An acidic protein surface with exposed hydrophobic side chains poses a double problem: a binder has to cover the nonpolar groups without stranding the neighbouring carboxylates away from water or a partner. The site on this 2Fe-2S ferredoxin from Micrococcales was such a surface, formed by a helical stretch and nearby loops.

Target sequence: MPTVRFTTPQGDVKEIGASDGENLMKIAVQNGLPGIEGECGGEMNCATCHVYITEPWKSRMRSASVDENDLLEFDDKVCADSRLGCQVKVTAALDGMDVAIP

Starting minibinder, 93 residues: GLERLRRLFEAEIERLRRELRERARDIDEELFEELFEYMASKLSRIGLHQQAMKGRPPTEEEERMLLRNFREFLRKAFEEKLRKLREERRRRQ

In silico complex, binder last:
Amino acid sequence: MPTVRFTTPQGDVKEIGASDGENLMKIAVQNGLPGIEGECGGEMNCATCHVYITEPWKSRMRSASVDENDLLEFDDKVCADSRLGCQVKVTAALDGMDVAIP
Amino acid sequence: GLERLRRLFEAEIERLRRELRERARDIDEELFEELFEYMASKLSRIGLHQQAMKGRPPTEEEERMLLRNFREFLRKAFEEKLRKLREERRRRQ
Repeated sequence: MPTVRFTTPQGDVKEIGASDGENLMKIAVQNGLPGIEGECGGEMNCATCHVYITEPWKSRMRSASVDENDLLEFDDKVCADSRLGCQVKVTAALDGMDVAIP
Repeated sequence: GLERLRRLFEAEIERLRRELRERARDIDEELFEELFEYMASKLSRIGLHQQAMKGRPPTEEEERMLLRNFREFLRKAFEEKLRKLREERRRRQ
């Protein structure tokens, strides 16, 4: 069972266990993490699930689609490590992944 | 299918254009139209593309959700852009 290490905007670290293949945004919402609202319900229609994912995890996941990058472009906090959490599936390859909430 | 959704997006865009124009009377009309059209066209294209990738027509519920999310995102993104433009204007004074 992969785990995810969320760092909240306040700097608190929360380790959350996930089912293999589970949507990262759903994990955060189900566990009440501050700073992630999930208003779009896992659809790629908003940036309310914006997170930062650094190496080594960044290179272990599928690259962001053109649509994802276009949506992130509307957010001033966007950087090279930005992803939309609703587009990330937590797999065994991502066990222990660090995720920062902007 | 998608032609219905496209028409629904077009109607929503015209409604939002009028709404946001009223909130942005301090912004030059040409600049407003450039920003609004850029944002509205890009966001509606993404919504249509995501639905097209499902390979089936959207349900009425899916249409409502897509339009709601489009409306809320465009409103938020445009208001944030306005906030930044107004901040830049103040800094140059």

All structures and outcomes here were computed, and none was confirmed by experiment. Each step made replacements in the baseline, the best binder so far, and they were carried forward only where stated.

## Step 1: positions 42 and 76

K to F at position 42 with K to R at position 76 was predicted to be very harmful. Binder K42, in helix 2, had formed salt bridges with target D70 and E73, and binder K76, in helix 3, with target E39. The variant could not be placed reliably, perhaps because phenylalanine cannot pair with acids.

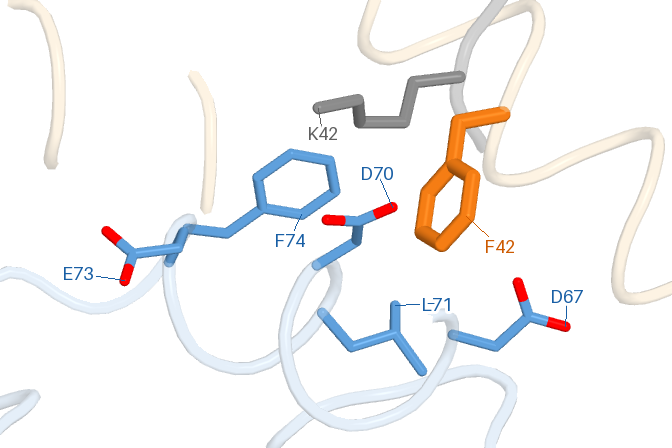
K to F at position 42, old side chain gray and new orange, with target residues including D70, E73 and F74 in blue. Throughout, dashed lines are the polar contacts of just the one model drawn; the description keeps to bonds found in a majority of the models.

## Step 2: positions 42 and 46

With K to N at position 42 and I to Q at position 46, the modelled interaction got much weaker. Binder I46, in helix 2, had rested against target D67 and L71. No dependable pose emerged, and losing either the charge or the hydrophobic side chain could have been responsible.

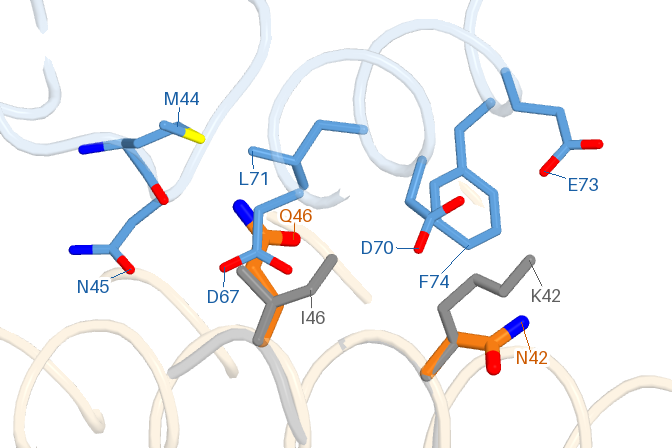
K to N at position 42 and I to Q at position 46, overlaid on the baseline pose near target D67, D70 and L71.

## Step 3: position 46

I to L at position 46 came out far behind in the prediction. This isomer swap alone left the binding mode uncertain, suggesting that the space beside target D67 and L71 was sensitive to where a side chain branched.

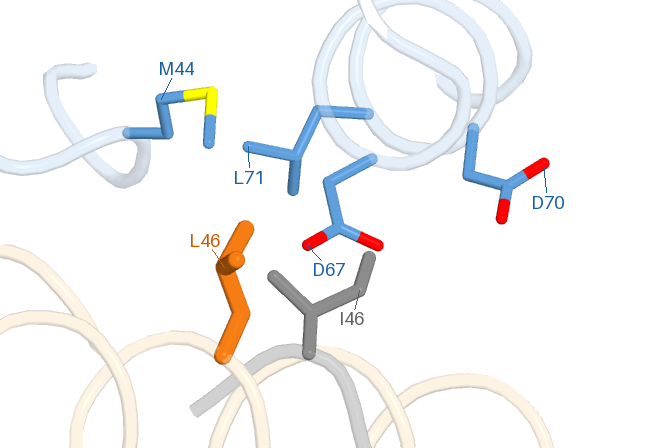
I to L at position 46, beside target D67 and L71.

## Step 4: positions 39 and 66

M to R at position 39 with L to M at position 66 was predicted to be harmless, though no improvement. Binder R39, in helix 2, still lay against target F74, plausibly through its aliphatic stem. Binder M66, in helix 3, made fuller contact with target N45.

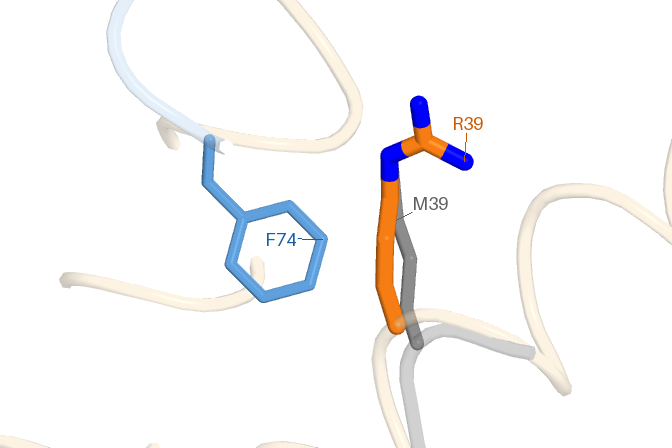
M to R at position 39, beside target F74.

## Step 5: positions 39 and 68

The predicted effect of M to W at position 39 and R to N at position 68 was strongly negative, with no trustworthy pose. Binder R68 had lacked a steady partner, so the likelier cause was tryptophan crowding target F74.

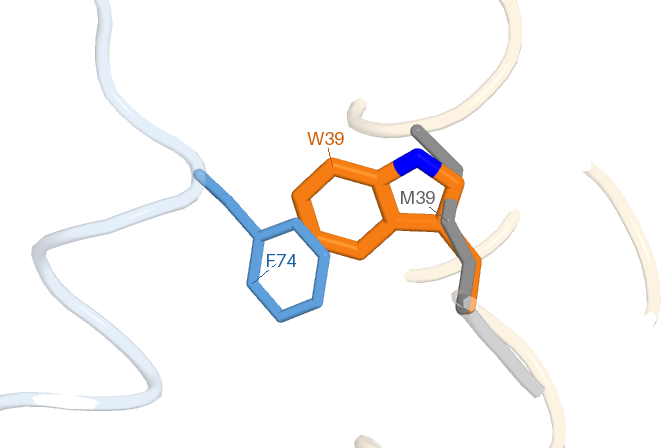
M to W at position 39, overlaid on the baseline pose beside target F74.

## Step 6: positions 39 and 73

M to V at position 39 with F to Y at position 73 was predicted to strengthen binding, and both entered the baseline. In helix 3, binder Y73 kept the ring against target A47, L71 and F74 and added a hydrogen bond to the L71 backbone. Binder V39 still touched target F74, while binder Y38 settled against target E73 and F74. Either replacement could have supplied the gain.

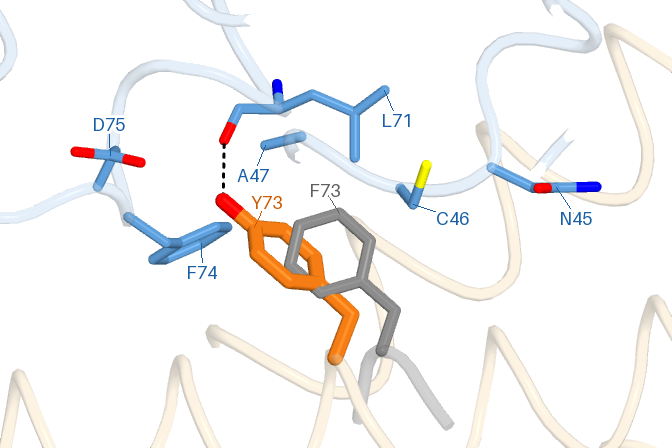
F to Y at position 73, among target A47, L71 and F74.

## Step 7: position 77

A to V at position 77 came out about level in the prediction. Either side chain reached target F74 from helix 3. Elsewhere, binder Y73 gained contact with target C46 while binder Y38 lost its hold on target E73, changes that may have cancelled out.

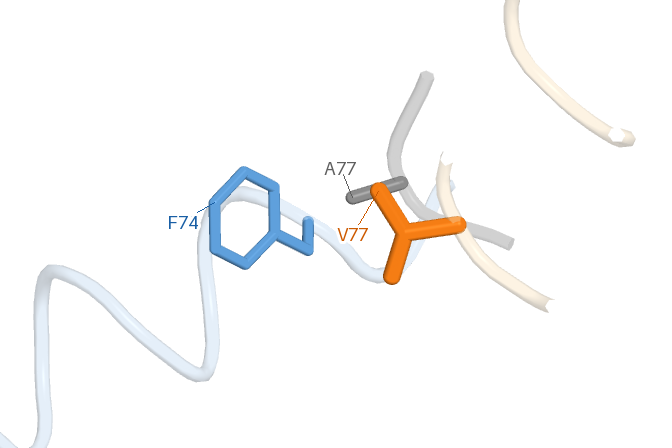
A to V at position 77, beside target F74.

## Step 8: position 50

Q to E at position 50 was predicted to weaken binding. This helix 2 residue still touched target M44, but its hydrogen bond to target D67 gave way to a probably repulsive meeting of negative charges. Binder H49 also lost its bond to that aspartate.

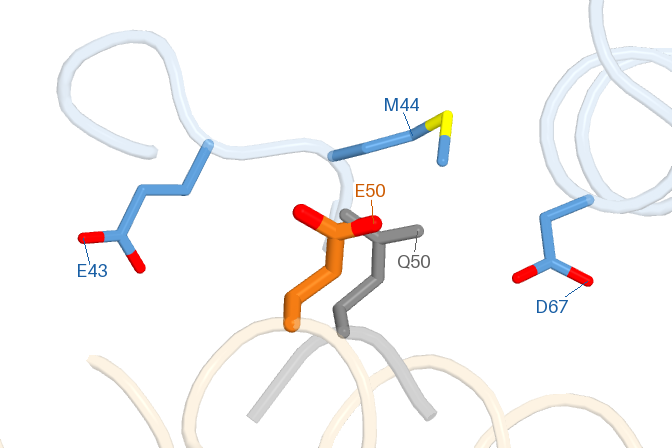
Q to E at position 50, near target M44 and D67.

## Step 9: positions 43 and 73

L to G at position 43 with Y to L at position 73 fell far behind in the prediction and gave no reliable pose. Both original residues had covered target F74. Glycine removed a side chain and may have loosened helix 2, while leucine lacked tyrosine's ring and hydroxyl.

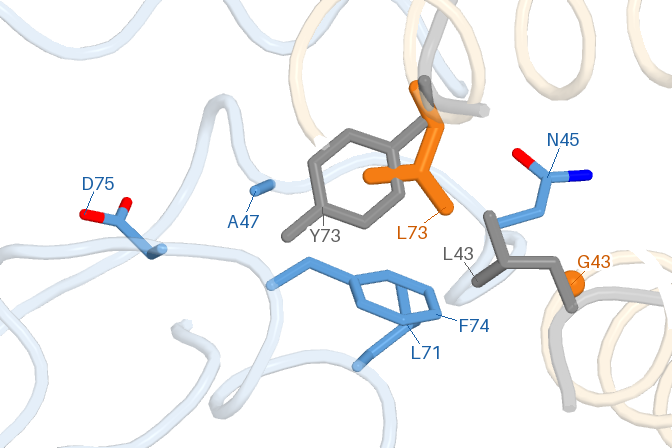
L to G at position 43 and Y to L at position 73, near target L71 and F74.

## Step 10: position 46

After I to R at position 46, the modelled interaction got much weaker. Isoleucine had fitted against target D67, D70 and L71, whereas the variant found no convincing placement. Despite the nearby acids, arginine was probably too long for this space.

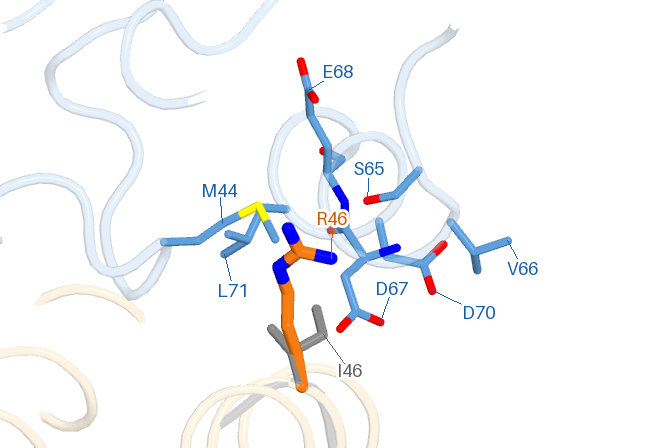
I to R at position 46, overlaid on the baseline pose near target D67, D70 and L71.

## Step 11: positions 46 and 66

I to V at position 46 with L to V at position 66 was predicted to be helpful, and the pair joined the baseline. Binder V46 retained beta branching and contact with target D67 and L71, while binder V66 only grazed target N45. Binder H49 now leaned on target D67, and binder Y73 gained a hydrogen bond to the backbone of target D75. The smaller side chains may have allowed closer seating.

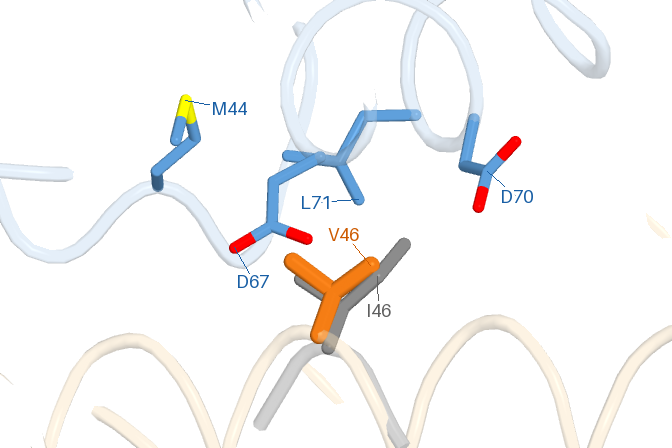
I to V at position 46, beside target D67 and L71.

## Step 12: position 80

E to T at position 80 had a positive predicted effect and was kept. In helix 3, glutamate had held a negative charge beside target D76. Threonine preserved the contact without that charge, and binder R83 formed a salt bridge to the same aspartate. This apparently outweighed losing the bridge from binder R68 to target E39.

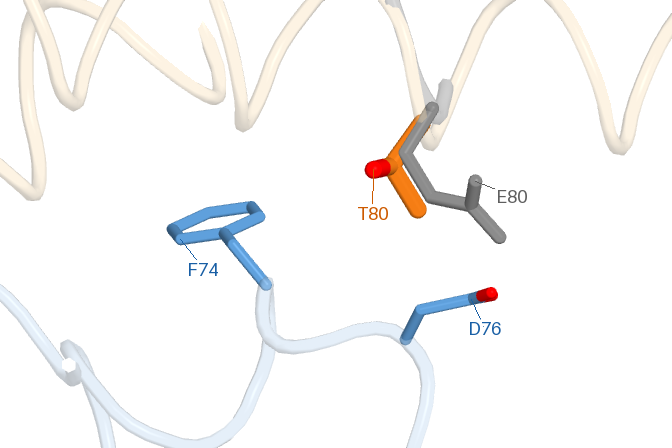
E to T at position 80, near target F74 and D76.

## Step 13: positions 77 and 84

A to V at position 77 with K to R at position 84 was predicted to be harmful. Binder V77 still met target F74, and binder R84 gained a salt bridge to target D76, so the contacts did not explain the decline.

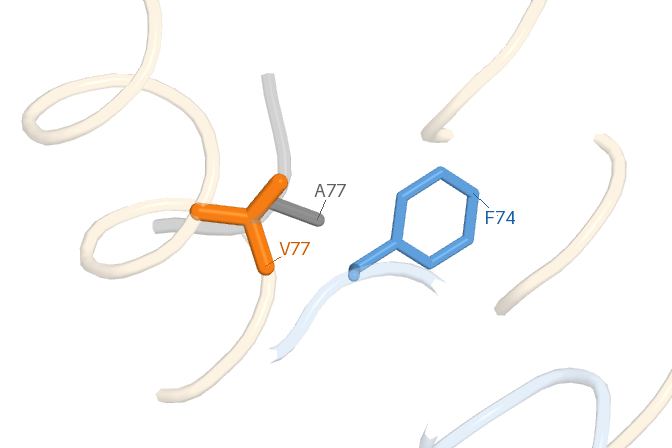
A to V at position 77, beside target F74.

## Step 14: positions 34 and 85

E to R at position 34 and L to I at position 85 left the modelled interaction essentially unchanged. These positions, in helices 2 and 3 respectively, had no consistent target contact before or after.

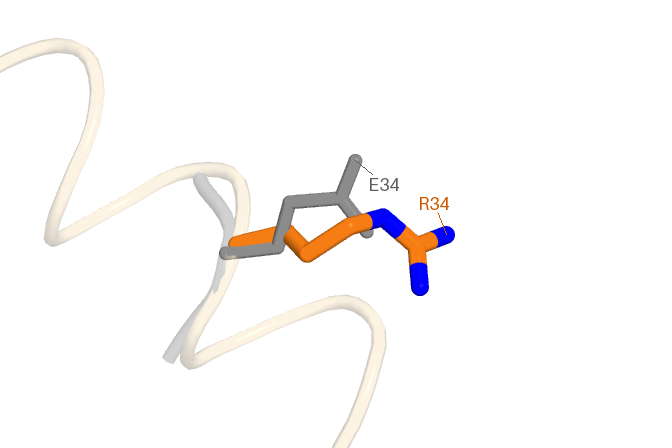
E to R at position 34, with no target residue near enough to draw.

## Step 15: positions 39 and 77

V to Q at position 39 with A to S at position 77 was predicted to weaken binding greatly. Binder Q39 still reached target F74, but binder S77 hardly did, and binder Y38 lost contact with target E73 and F74. Polar groups may have suited the ring's surroundings poorly, although arginine had been tolerated at position 39.

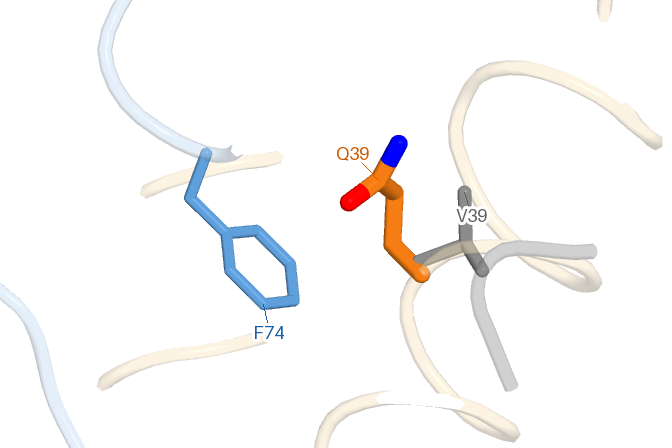
V to Q at position 39, beside target F74.

## Step 16: positions 43 and 73

For L to F at position 43 with Y to W at position 73, the predicted effect was strongly negative. Binder F43 added contact with target L71. Binder W73, however, left target L71 and F74 for T48 and lost the backbone hydrogen bonds, suggesting that the larger rings did not fit together.

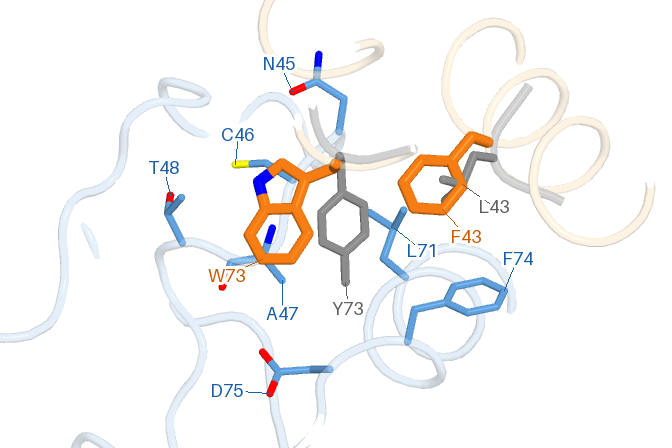
L to F at position 43 and Y to W at position 73, near target T48, L71 and F74.

## Step 17: positions 46 and 73

V to I at position 46 with Y to F at position 73 came out behind in the prediction. Both kept their packing partners, but phenylalanine could not hydrogen bond to the backbone of target L71 and D75, a plausible cost that was not separated from isoleucine's extra bulk.

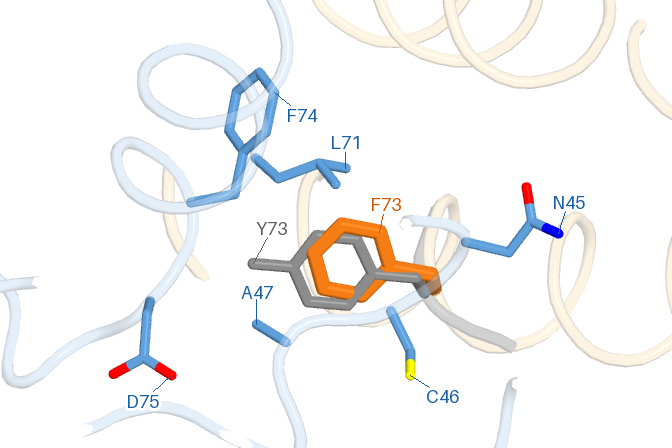
Y to F at position 73, near target L71, F74 and D75.

## Step 18: position 53

M to L at position 53 was predicted to be neutral. Neither side chain engaged the target steadily from this spot in helix 2.

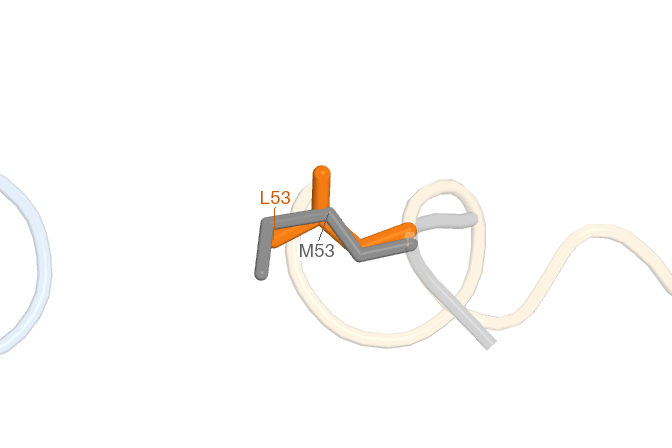
M to L at position 53, with no target residue near enough to draw.

## Step 19: positions 9 and 73

With F to L at position 9 and Y to F at position 73, the modelled interaction got weaker. Binder F73 lost the backbone hydrogen bonds and contact with target F74. Position 9, in helix 1, had no steady target contact, so the missing hydroxyl was again the suspect, though an effect on the binder's fold remained possible.

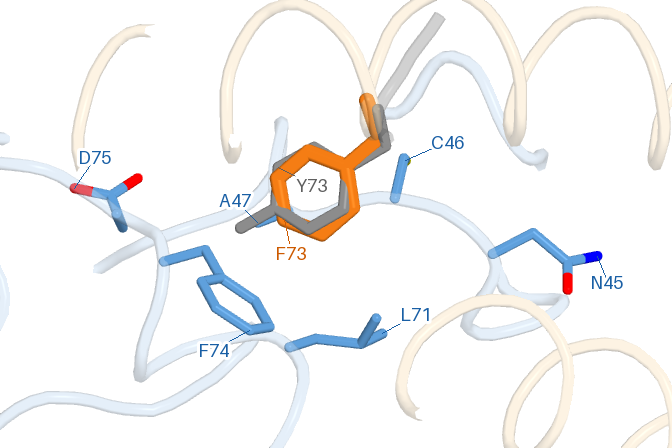
Y to F at position 73, among target A47, L71, F74 and D75.

## What the predictions favored

The best design was the baseline left by step 12, far ahead of the start in the prediction. It carried V39, V46, V66, Y73 and T80.

Final sequence: GLERLRRLFEAEIERLRRELRERARDIDEELFEELFEYVASKLSRVGLHQQAMKGRPPTEEEERMVLRNFREYLRKAFETKLRKLREERRRRQ

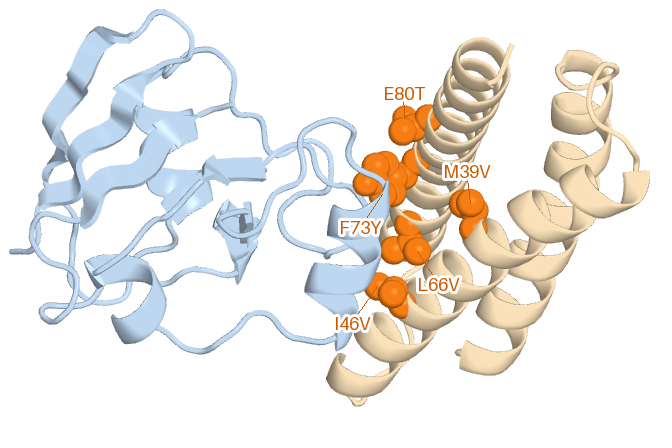
The final complex, target pale blue and binder pale orange, with side chains that differ from the start as orange spheres.

The predictions favored surrounding target F74 with binder Y38, V39 and L43 from helix 2 and Y73 and A77 from helix 3. Tyrosine was preferred at position 73, apparently because it combined ring packing with hydrogen bonds to the target backbone. Position 46 called for a compact, beta-branched hydrophobic residue.

The target's acids were best met with positive charges or hydrogen bond donors: binder K42 for target D70 and E73, binder R45, H49 and Q50 for target D67, and binder R83, alongside neutral T80, for target D76.

The predictions argued against glutamate at binder positions 50 and 80 and against leucine or arginine at 46. On the evidence of paired replacements only, they also disfavored losing the lysine at 42, tryptophan at 39 or 73, glycine or phenylalanine at 43, and making 39 and 77 polar together.